Researcher: The target is a ketosteroid isomerase from unclassified Halobacteriales, possibly just one domain of it.

Target sequence: MDRRDTVERYYRYIDADEYEPLRALLAPEFVHDRSDMRLDGRAAFVAFMRDERPDTETSHELTTLYEADTAIAAEGTLRRVSGDMMFSFVDTFRFDGDVVRALTTYTHSG

Starting nanobody, numbered sequentially along the chain: QVQLVESGGGLVQAGGSLRLSCAASGSIYGFYGMGWYRQAPGKQRELVAAITSGGRIYYADSVKGRFTLSRDNAKNTVYLQMNSLKPEDTAVYYCNVRFFGEYWGQGTQVTVSS

The two are predicted to dock like this:
């Protein structure tokens, strides 16, 4: 599976509430790191996305992918399905083979 | 580059139906959001109905129950079935695609006479 395709599926599965396919994209030791919290482990991350997100009716709208040898940065905007903008983001995806080992989220709400 | 071709607009009496279509072509692939906006003279463009890349469908309250959005992925085409049309639905309807940026169709006029 192409790494670009993996990144695009990551957002699609989140927006579609498809957590088993989401889980399949991630390494067992997957880490999600962001300014206010860190989720260690694929199981913890997927449980958080399934059970603890404040709003699951979302659309991740990518504007640009920046591709390097072992990483991809995804720039986009998170919106509610009604079209309301929540924030802009950059996610950096670090890969181990074809699965995502680590993700760091940077947000801009200005 | 992504090109959008809209069709299906026209003049119809109140209570009638129309079906809009929007075909996307060019450098487009996979899963992406598509939808319809409309703009009446002197008013702001408003979202009517959309399907996200994740497959969720949204309808504005003013059209809910009367309009149905559907998608043919093999043809990269979205359809808006508009039933029980009212004069207030009169507007130019624009197809919108969000795929690494935002793309708009040329607009198709829908006119509902009383």
């Amino acid at each position: 599976m192409d790494r670009r395709d993996t990144v695009e599926r990551y957002y699609r599965y989140i927006d579609a509430d498809e957590y088993e396919p989401l889980r399949a994209l991630l390494a067992p030791e997957f880490v999600h790191d962001r300014s206010d919290m860190r989720l260690d482990g694929r199981a913890a991350f997927v449980a958080f996305m399934r059970d603890e997100r404040p709003d699951t009716e979302t659309s991740h709208e990518l504007t640009t992918l920046y591709e390097a040898d072992t990483a991809i940065a995804a720039e986009g905007t998170l919106r509610r399905v009604s079209g309301d903008m929540m924030f802009s983001f950059v996610d950096t995806f670090r890969f181990d083979g074809d699965v995502v080992r680590a993700l760091t989220t940077y947000t801009h709400s200005g | 580059q992504v090109q959008l071709v809209e069709s299906g607009g026209g003049l119809v009496q109140a209570g009638g139906s129309l079906r809009l279509s929007c075909a996307a072509s060019g450098s487009i692939y996979g899963f992406y959001g598509m939808g319809w906006y409309r703009q009446a003279p002197g008013k702001q463009r408003e979202l009517v109905a959309a399907i996200t890349s994740g497959g969720r469908i949204y309808y504005a309250d003013s059209v809910k129950g009367r309009f149905t959005l559907s998608r043919d992925n093999a043809k990269n085409t979205v359809y808006l079935q508009m039933n029980s049309l009212k004069p207030e639905d009169t507007a130019v309807y624009y197809c919108n695609v969000r795929f690494f940026g935002e793309y708009w169709g040329q607009g198709t006029q829908v006119t509902v006479s009383s």

Modeller: All structures and outcomes here are a structural model's predictions, plausible but unverified by measurement.

Researcher: The first trial makes Ser53Asp and Gly54Trp in the nanobody's CDR2. Both original residues graze the target's helical Arg12 and Asp15, and Gly54 also brushes Ala16. What happens?

Modeller: The pair is predicted to weaken binding greatly, leaving no reliable pose. Tryptophan may be too bulky beside the helix, or the aspartate may repel the target's Asp15. The starting design remains the incumbent, the best so far.

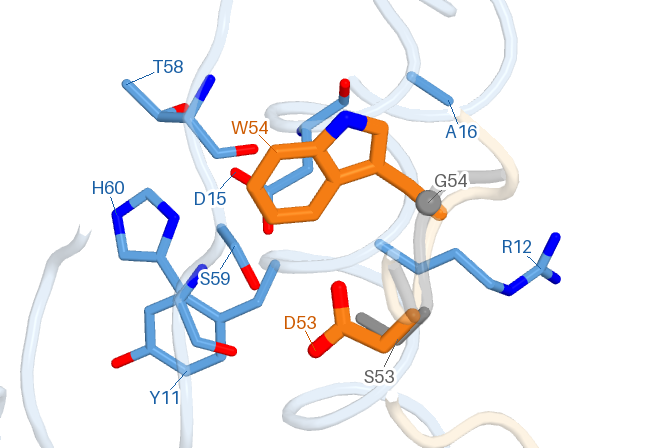
Ser53Asp and Gly54Trp overlaid on the earlier pose near target Arg12, Asp15 and Ala16, with old side chains gray, new ones orange and target residues blue. Here and below, any dashes link polar atoms that lie close in one sampled model; the text follows the consensus of the predictions, so the two can differ.

Researcher: What about Phe31Lys with Gly54Met? Phe31, in CDR1, rests against the target's Arg12.

Modeller: This variant is a far poorer predicted binder, with no dependable placement. Lysine trades a ring that can lie against arginine for a like charge, and methionine may crowd the helix. Either could be responsible.

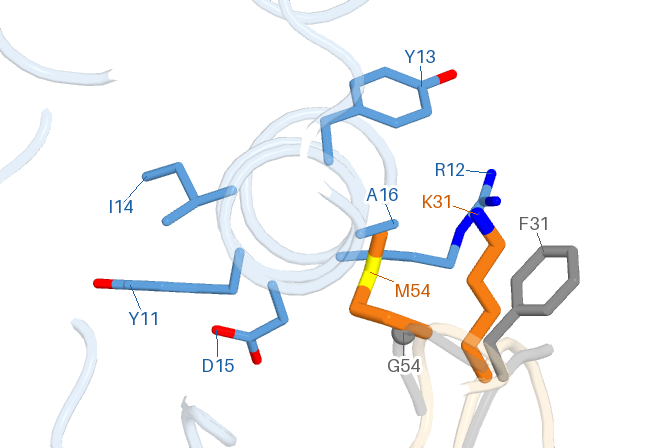
Phe31Lys and Gly54Met overlaid on the earlier pose, near target Arg12, Asp15 and Ala16.

Researcher: Next come Tyr29Thr and Phe100Leu. Tyr29, in CDR1, hydrogen-bonds to the target's helical Arg4 and Glu8 and leans on Glu8. Phe100, in CDR3, lies against Glu8 and the target strand from Leu62 to Leu65, with a backbone hydrogen bond to Leu62.

Modeller: Together they are predicted to impair binding severely, and the pose becomes uncertain. Threonine is probably too short to reach tyrosine's partners, while leucine offers less surface than the ring.

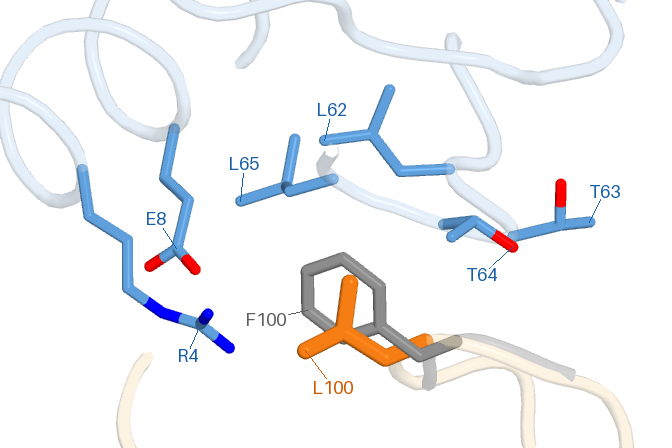
Phe100Leu beside target Glu8 and Leu62 to Leu65.

Researcher: And Arg98Glu alone? This CDR3 arginine rests against the target's Glu61 and forms a salt bridge with it, but also sits near the like-charged Arg79.

Modeller: The variant is predicted to bind much more weakly, with no trustworthy pose. Reversing the charge probably turns attraction to Glu61 into repulsion, outweighing any benefit near Arg79.

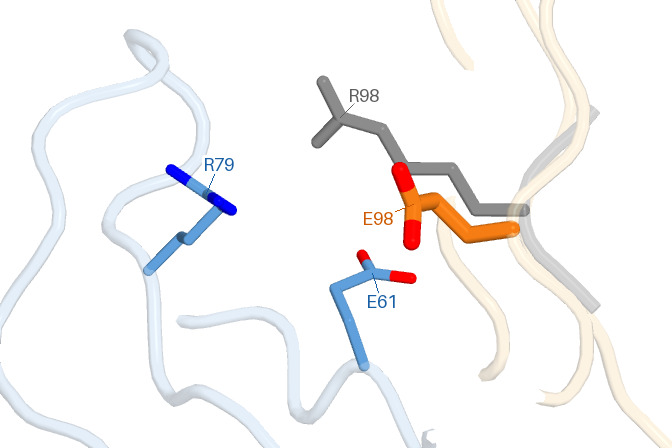
Arg98Glu with target Glu61 and Arg79.

Researcher: How do Tyr29Phe and Phe100Ile fare, at the residues that both touch the target's Glu8?

Modeller: They are far inferior by the score, and no convincing complex emerges. Position 29 loses its hydrogen-bonding hydroxyl, while position 100 swaps a flat ring for a branched chain that may fit the strand poorly. This trial cannot separate those effects.

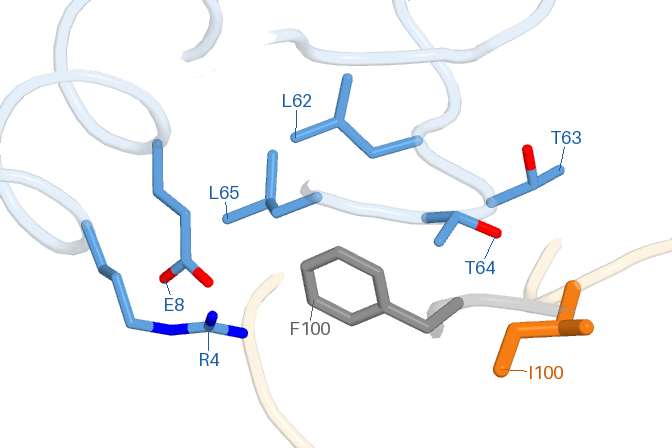
Phe100Ile near target Glu8 and the Leu62 to Leu65 strand.

Researcher: Consider Gly54Leu with Gly101Arg. Gly54 skims the target helix, and Gly101, in CDR3, only brushes the target's Leu62 and Thr63.

Modeller: The combination is predicted to weaken binding sharply, and the nanobody has no settled position. A glycine with little contact does not necessarily mark spare room, since it may allow a close approach or an unusual backbone bend.

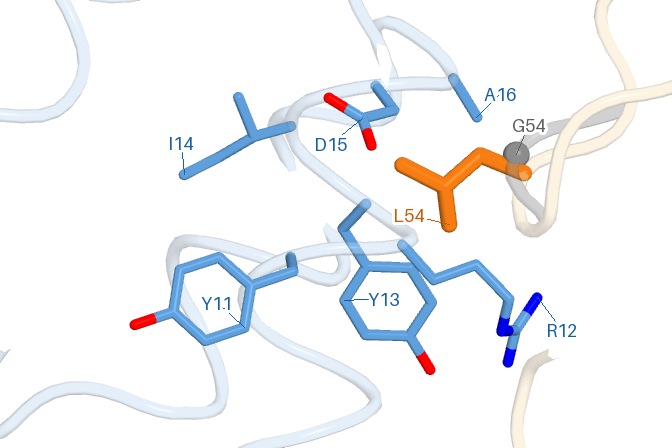
Gly54Leu overlaid on the earlier pose, beside target Arg12, Asp15 and Ala16.

Researcher: What of Tyr29Trp and Phe100Ser, where the old rings meet the target's Arg4, Glu8 and the Leu62 strand?

Modeller: The result is a much poorer predicted binder without a credible pose. Tryptophan is aromatic but cannot put a hydroxyl where tyrosine does, and serine would leave most of the strand contact unfilled.

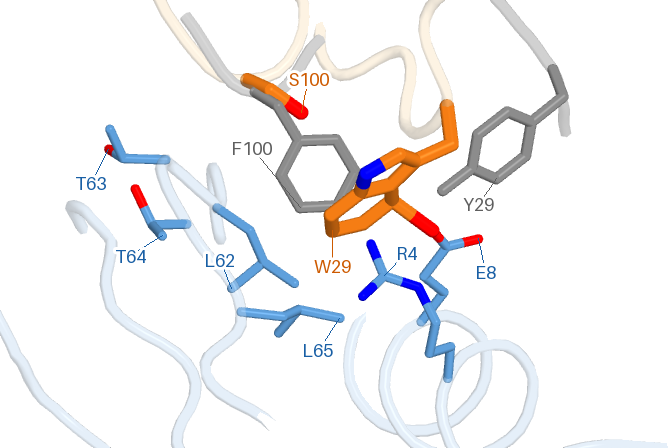
Tyr29Trp and Phe100Ser with target Arg4, Glu8 and Leu62 to Leu65.

Researcher: Now Phe31Ile and Phe100Asp, replacing the ring against the target's Arg12 and the ring between its Glu8 and the strand.

Modeller: These are predicted to impair binding heavily, with no clear docking arrangement. Aspartate would bring negative charge near Glu8, and isoleucine lacks a flat face for Arg12. Both may contribute.

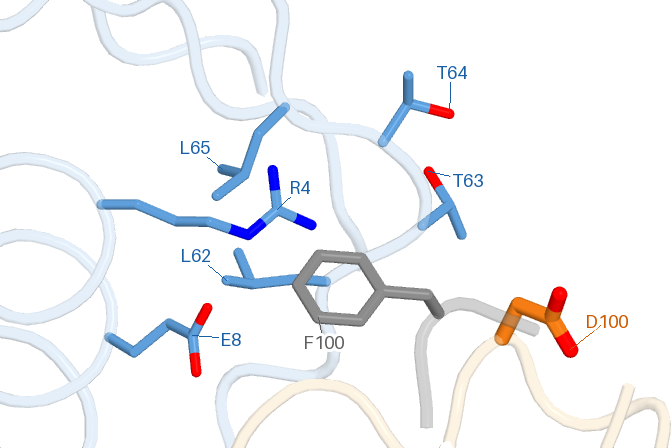
Phe100Asp overlaid on the earlier pose, near target Glu8 and Leu62 to Leu65.

Researcher: What does Tyr29Phe do by itself, given tyrosine's hydrogen bonds to the target's Arg4 and Glu8?

Modeller: Even alone it is predicted to weaken binding drastically, and the pose is no longer reliable. Only the hydroxyl is removed, so its hydrogen bonds appear central. This replacement could also suffice to explain the earlier result with Phe100Ile.

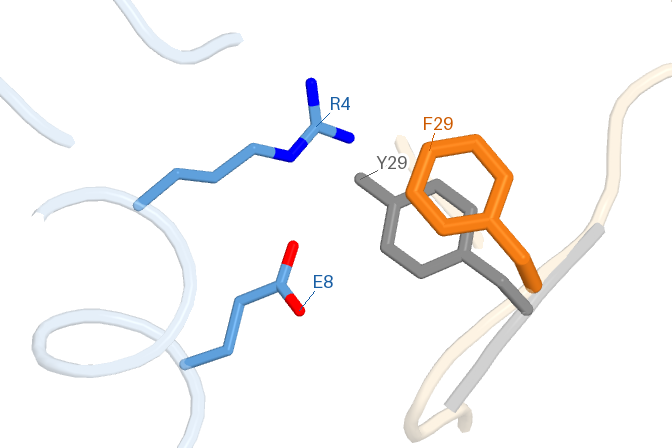
Tyr29Phe facing target Arg4 and Glu8.

Researcher: And Gly101Asn alone, where glycine makes only glancing contact with the target's Leu62 and Thr63?

Modeller: It is far inferior by the score and yields no dependable pose. Such slight contacts don't explain that. Perhaps CDR3 needs glycine's flexibility to present the neighbouring Phe100, which would also fit the result with Gly101Arg.

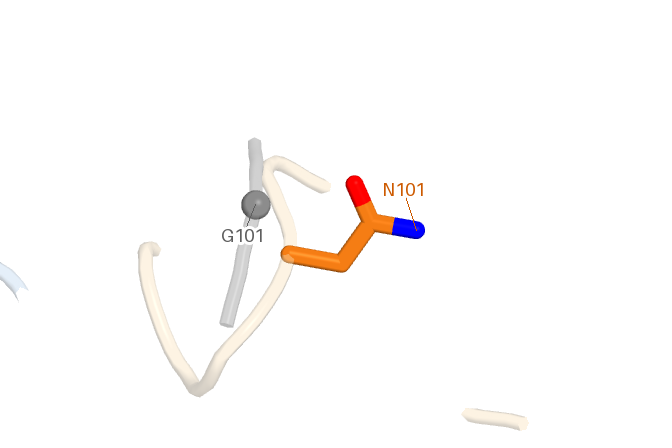
Gly101Asn, with no target residue close enough to be drawn.

Researcher: Take Ser53Lys with Arg56Gln. Ser53 grazes the target helix. Arg56, in CDR2, forms a salt bridge with the target's Asp17, hydrogen-bonds to the backbone of its Asp15 and Thr56, and lies against its Glu57 and Val81.

Modeller: This design is predicted to bind far more weakly, with its placement unresolved. Glutamine gives up the charge that suits those acidic loops, and lysine at 53 may be repelled by the target's Arg12.

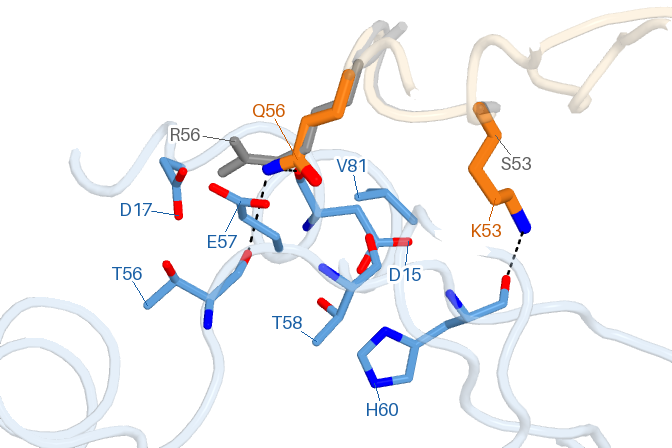
Ser53Lys and Arg56Gln near target Asp15, Asp17, Thr56, Glu57 and Val81.

Researcher: What about Gly54Leu with Phe100Asn, changing the glycine by the target helix and the ring on the target strand?

Modeller: Again we get a much poorer predicted binder and no secure pose. Leucine may be too large and asparagine too small and polar, though neither is isolated. None of the replacements so far is kept.

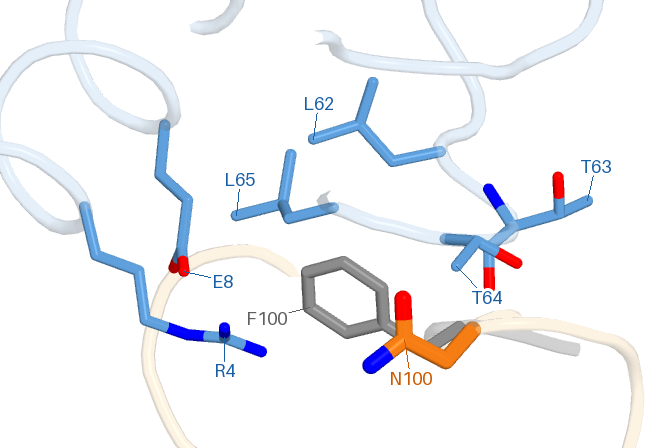
Phe100Asn overlaid on the earlier pose, beside target Glu8 and Leu62 to Leu65.

Researcher: And Gly54Ala with Phe100Tyr, at those same helix and strand contacts?

Modeller: This pair is predicted to strengthen binding and becomes the incumbent. Ala54 nestles against the target's Asp15 and Ala16. Tyr100 hydrogen-bonds to the target's Glu8, keeps the backbone bond to Leu62, and lies against Leu62, Thr63 and Leu65, though no longer Thr64. A methyl probably fills a small gap, while the hydroxyl gives the ring a polar partner. The gain cannot be assigned to either alone.

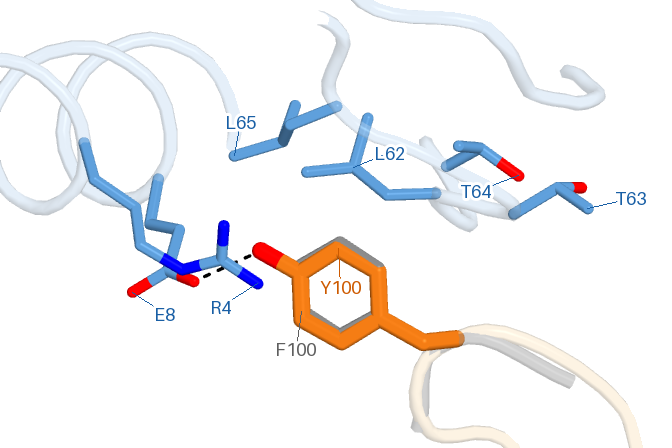
Phe100Tyr with target Glu8 and Leu62 to Leu65.

Researcher: From that incumbent, what does Arg56Glu do? The arginine here pairs with the target's Asp17, hydrogen-bonds to the Asp15 backbone and touches Val81.

Modeller: It is predicted to impair binding greatly and is dropped. Glu56 retains the Val81 contact but loses the salt bridge and hydrogen bond. This acidic patch apparently calls for a positive hydrogen-bond donor, which also fits the earlier glutamine result.

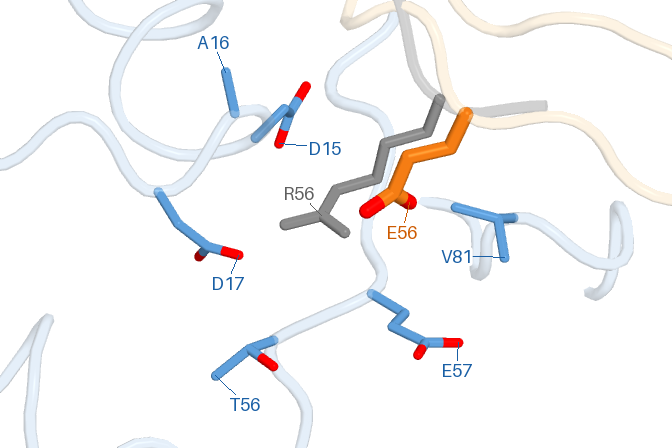
Arg56Glu near target Asp15, Asp17 and Val81.

Researcher: Next are Phe31Gln and Tyr100Asn. Phe31 still rests on the target's Arg12, and Tyr100 links its Glu8 to the Leu62 strand.

Modeller: The variant is far inferior to the incumbent by the score, with no believable pose, so both rings stay. Amides can hydrogen-bond, but probably cannot replace the rings' broad surfaces, and asparagine may fall short of Glu8.

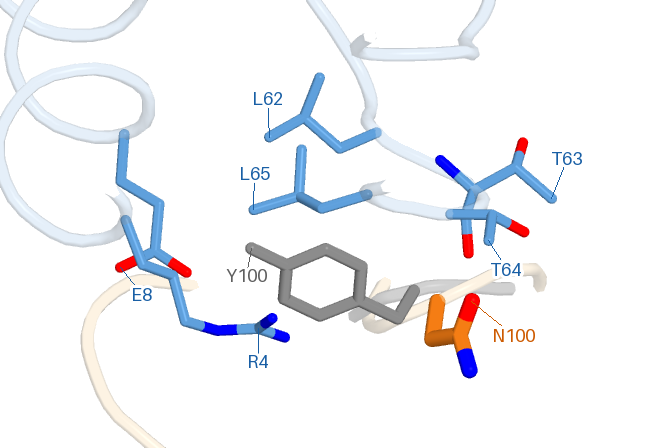
Tyr100Asn overlaid on the earlier pose, near target Glu8 and Leu62 to Leu65.

Researcher: How about Arg98Thr? In the incumbent, this arginine lies against the target's Glu61 and Arg79, forming a salt bridge with the former.

Modeller: It is predicted to bind more weakly and is not kept. Thr98 still touches Glu61, but the salt bridge is gone. The nanobody's Gly101 gains a backbone hydrogen bond to the target's Leu62, while its Glu102 now sits near the like-charged Glu61. Neutralizing position 98 costs less here than reversing it did in the starting design, consistent with Glu61 favoring a positive partner.

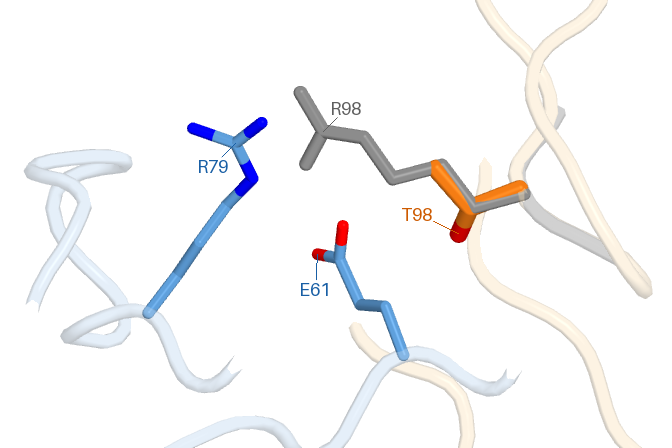
Arg98Thr beside target Glu61 and Arg79.

Researcher: What happens with Thr52Asn? This CDR2 threonine sits against Ser59 on a target strand.

Modeller: That gives a better predicted binder and the new incumbent. Asn52 hydrogen-bonds to the target's Ser59 and to the backbone of its Thr58. The amide reaches farther than threonine's hydroxyl and can both donate and accept, which probably suits this polar stretch.

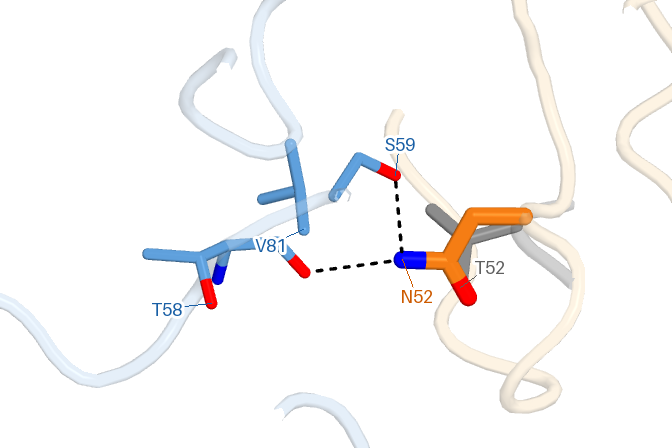
Thr52Asn with target Thr58, Ser59 and Val81.

Researcher: And Gly33Arg with Arg56Lys? Gly33, in CDR1, has no consistent target contact, while Arg56 still engages the target's Asp15 backbone, Asp17 and Val81.

Modeller: Together they are predicted to improve binding, and both are kept. Arg33 forms a salt bridge with the target's Glu61. Lys56 preserves the arginine's contacts, adds a hydrogen bond to the target's Thr56 backbone, and lies against its Glu57, forming a salt bridge there too. Elsewhere, Tyr29 regains close contact with Glu8, Asn52 loses its bond to Ser59, and Arg98 stops resting against Glu61 but keeps that salt bridge. Better pairing with the target's acids is the likely reason, though the two contributions are not separated.

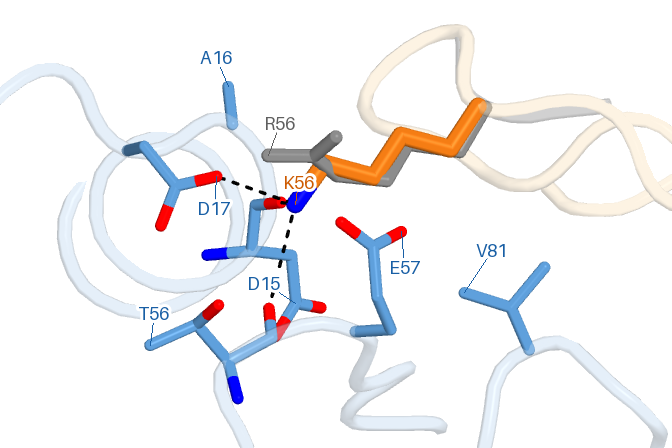
Arg56Lys among target Asp15, Asp17, Thr56, Glu57 and Val81.

Researcher: Which design is best overall?

Modeller: The one carrying Gly33Arg, Thr52Asn, Gly54Ala, Arg56Lys and Phe100Tyr. It is predicted to bind far more tightly than the start, and its interface is modelled with confidence.

Its sequence is: QVQLVESGGGLVQAGGSLRLSCAASGSIYGFYRMGWYRQAPGKQRELVAAINSAGKIYYADSVKGRFTLSRDNAKNTVYLQMNSLKPEDTAVYYCNVRFYGEYWGQGTQVTVSS

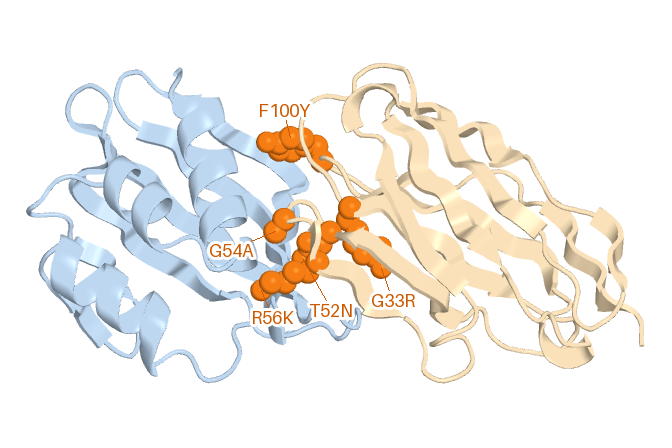
The whole final complex, with the target pale blue, the nanobody pale orange and side chains that differ from the start as orange spheres.

Researcher: So what does this target want from a binder?

Modeller: The predictions favor tyrosine at nanobody position 29, its hydroxyl reaching the target's Arg4 and Glu8, and another at 100, spanning Glu8 and the Leu62 strand. They favor positive side chains facing the target's acids: lysine or arginine at 56 by Asp17 and Glu57, and arginines at 33 and 98 by Glu61. Asparagine suits position 52, bonding to the target's Thr58 backbone, and a small residue such as alanine suits 54. The best design also keeps Phe31 against the target's Arg12, and Tyr58, which is never varied, against its Val81 and Ser82.

The clearest things to avoid are removing the Tyr29 hydroxyl, putting an acid at 56 or 98, neutralizing 98, and replacing Gly101, at least with asparagine. The predictions also disfavor bulk at 54, charge at 53 and loss of the rings at 31 or 100, though that evidence comes only from paired replacements.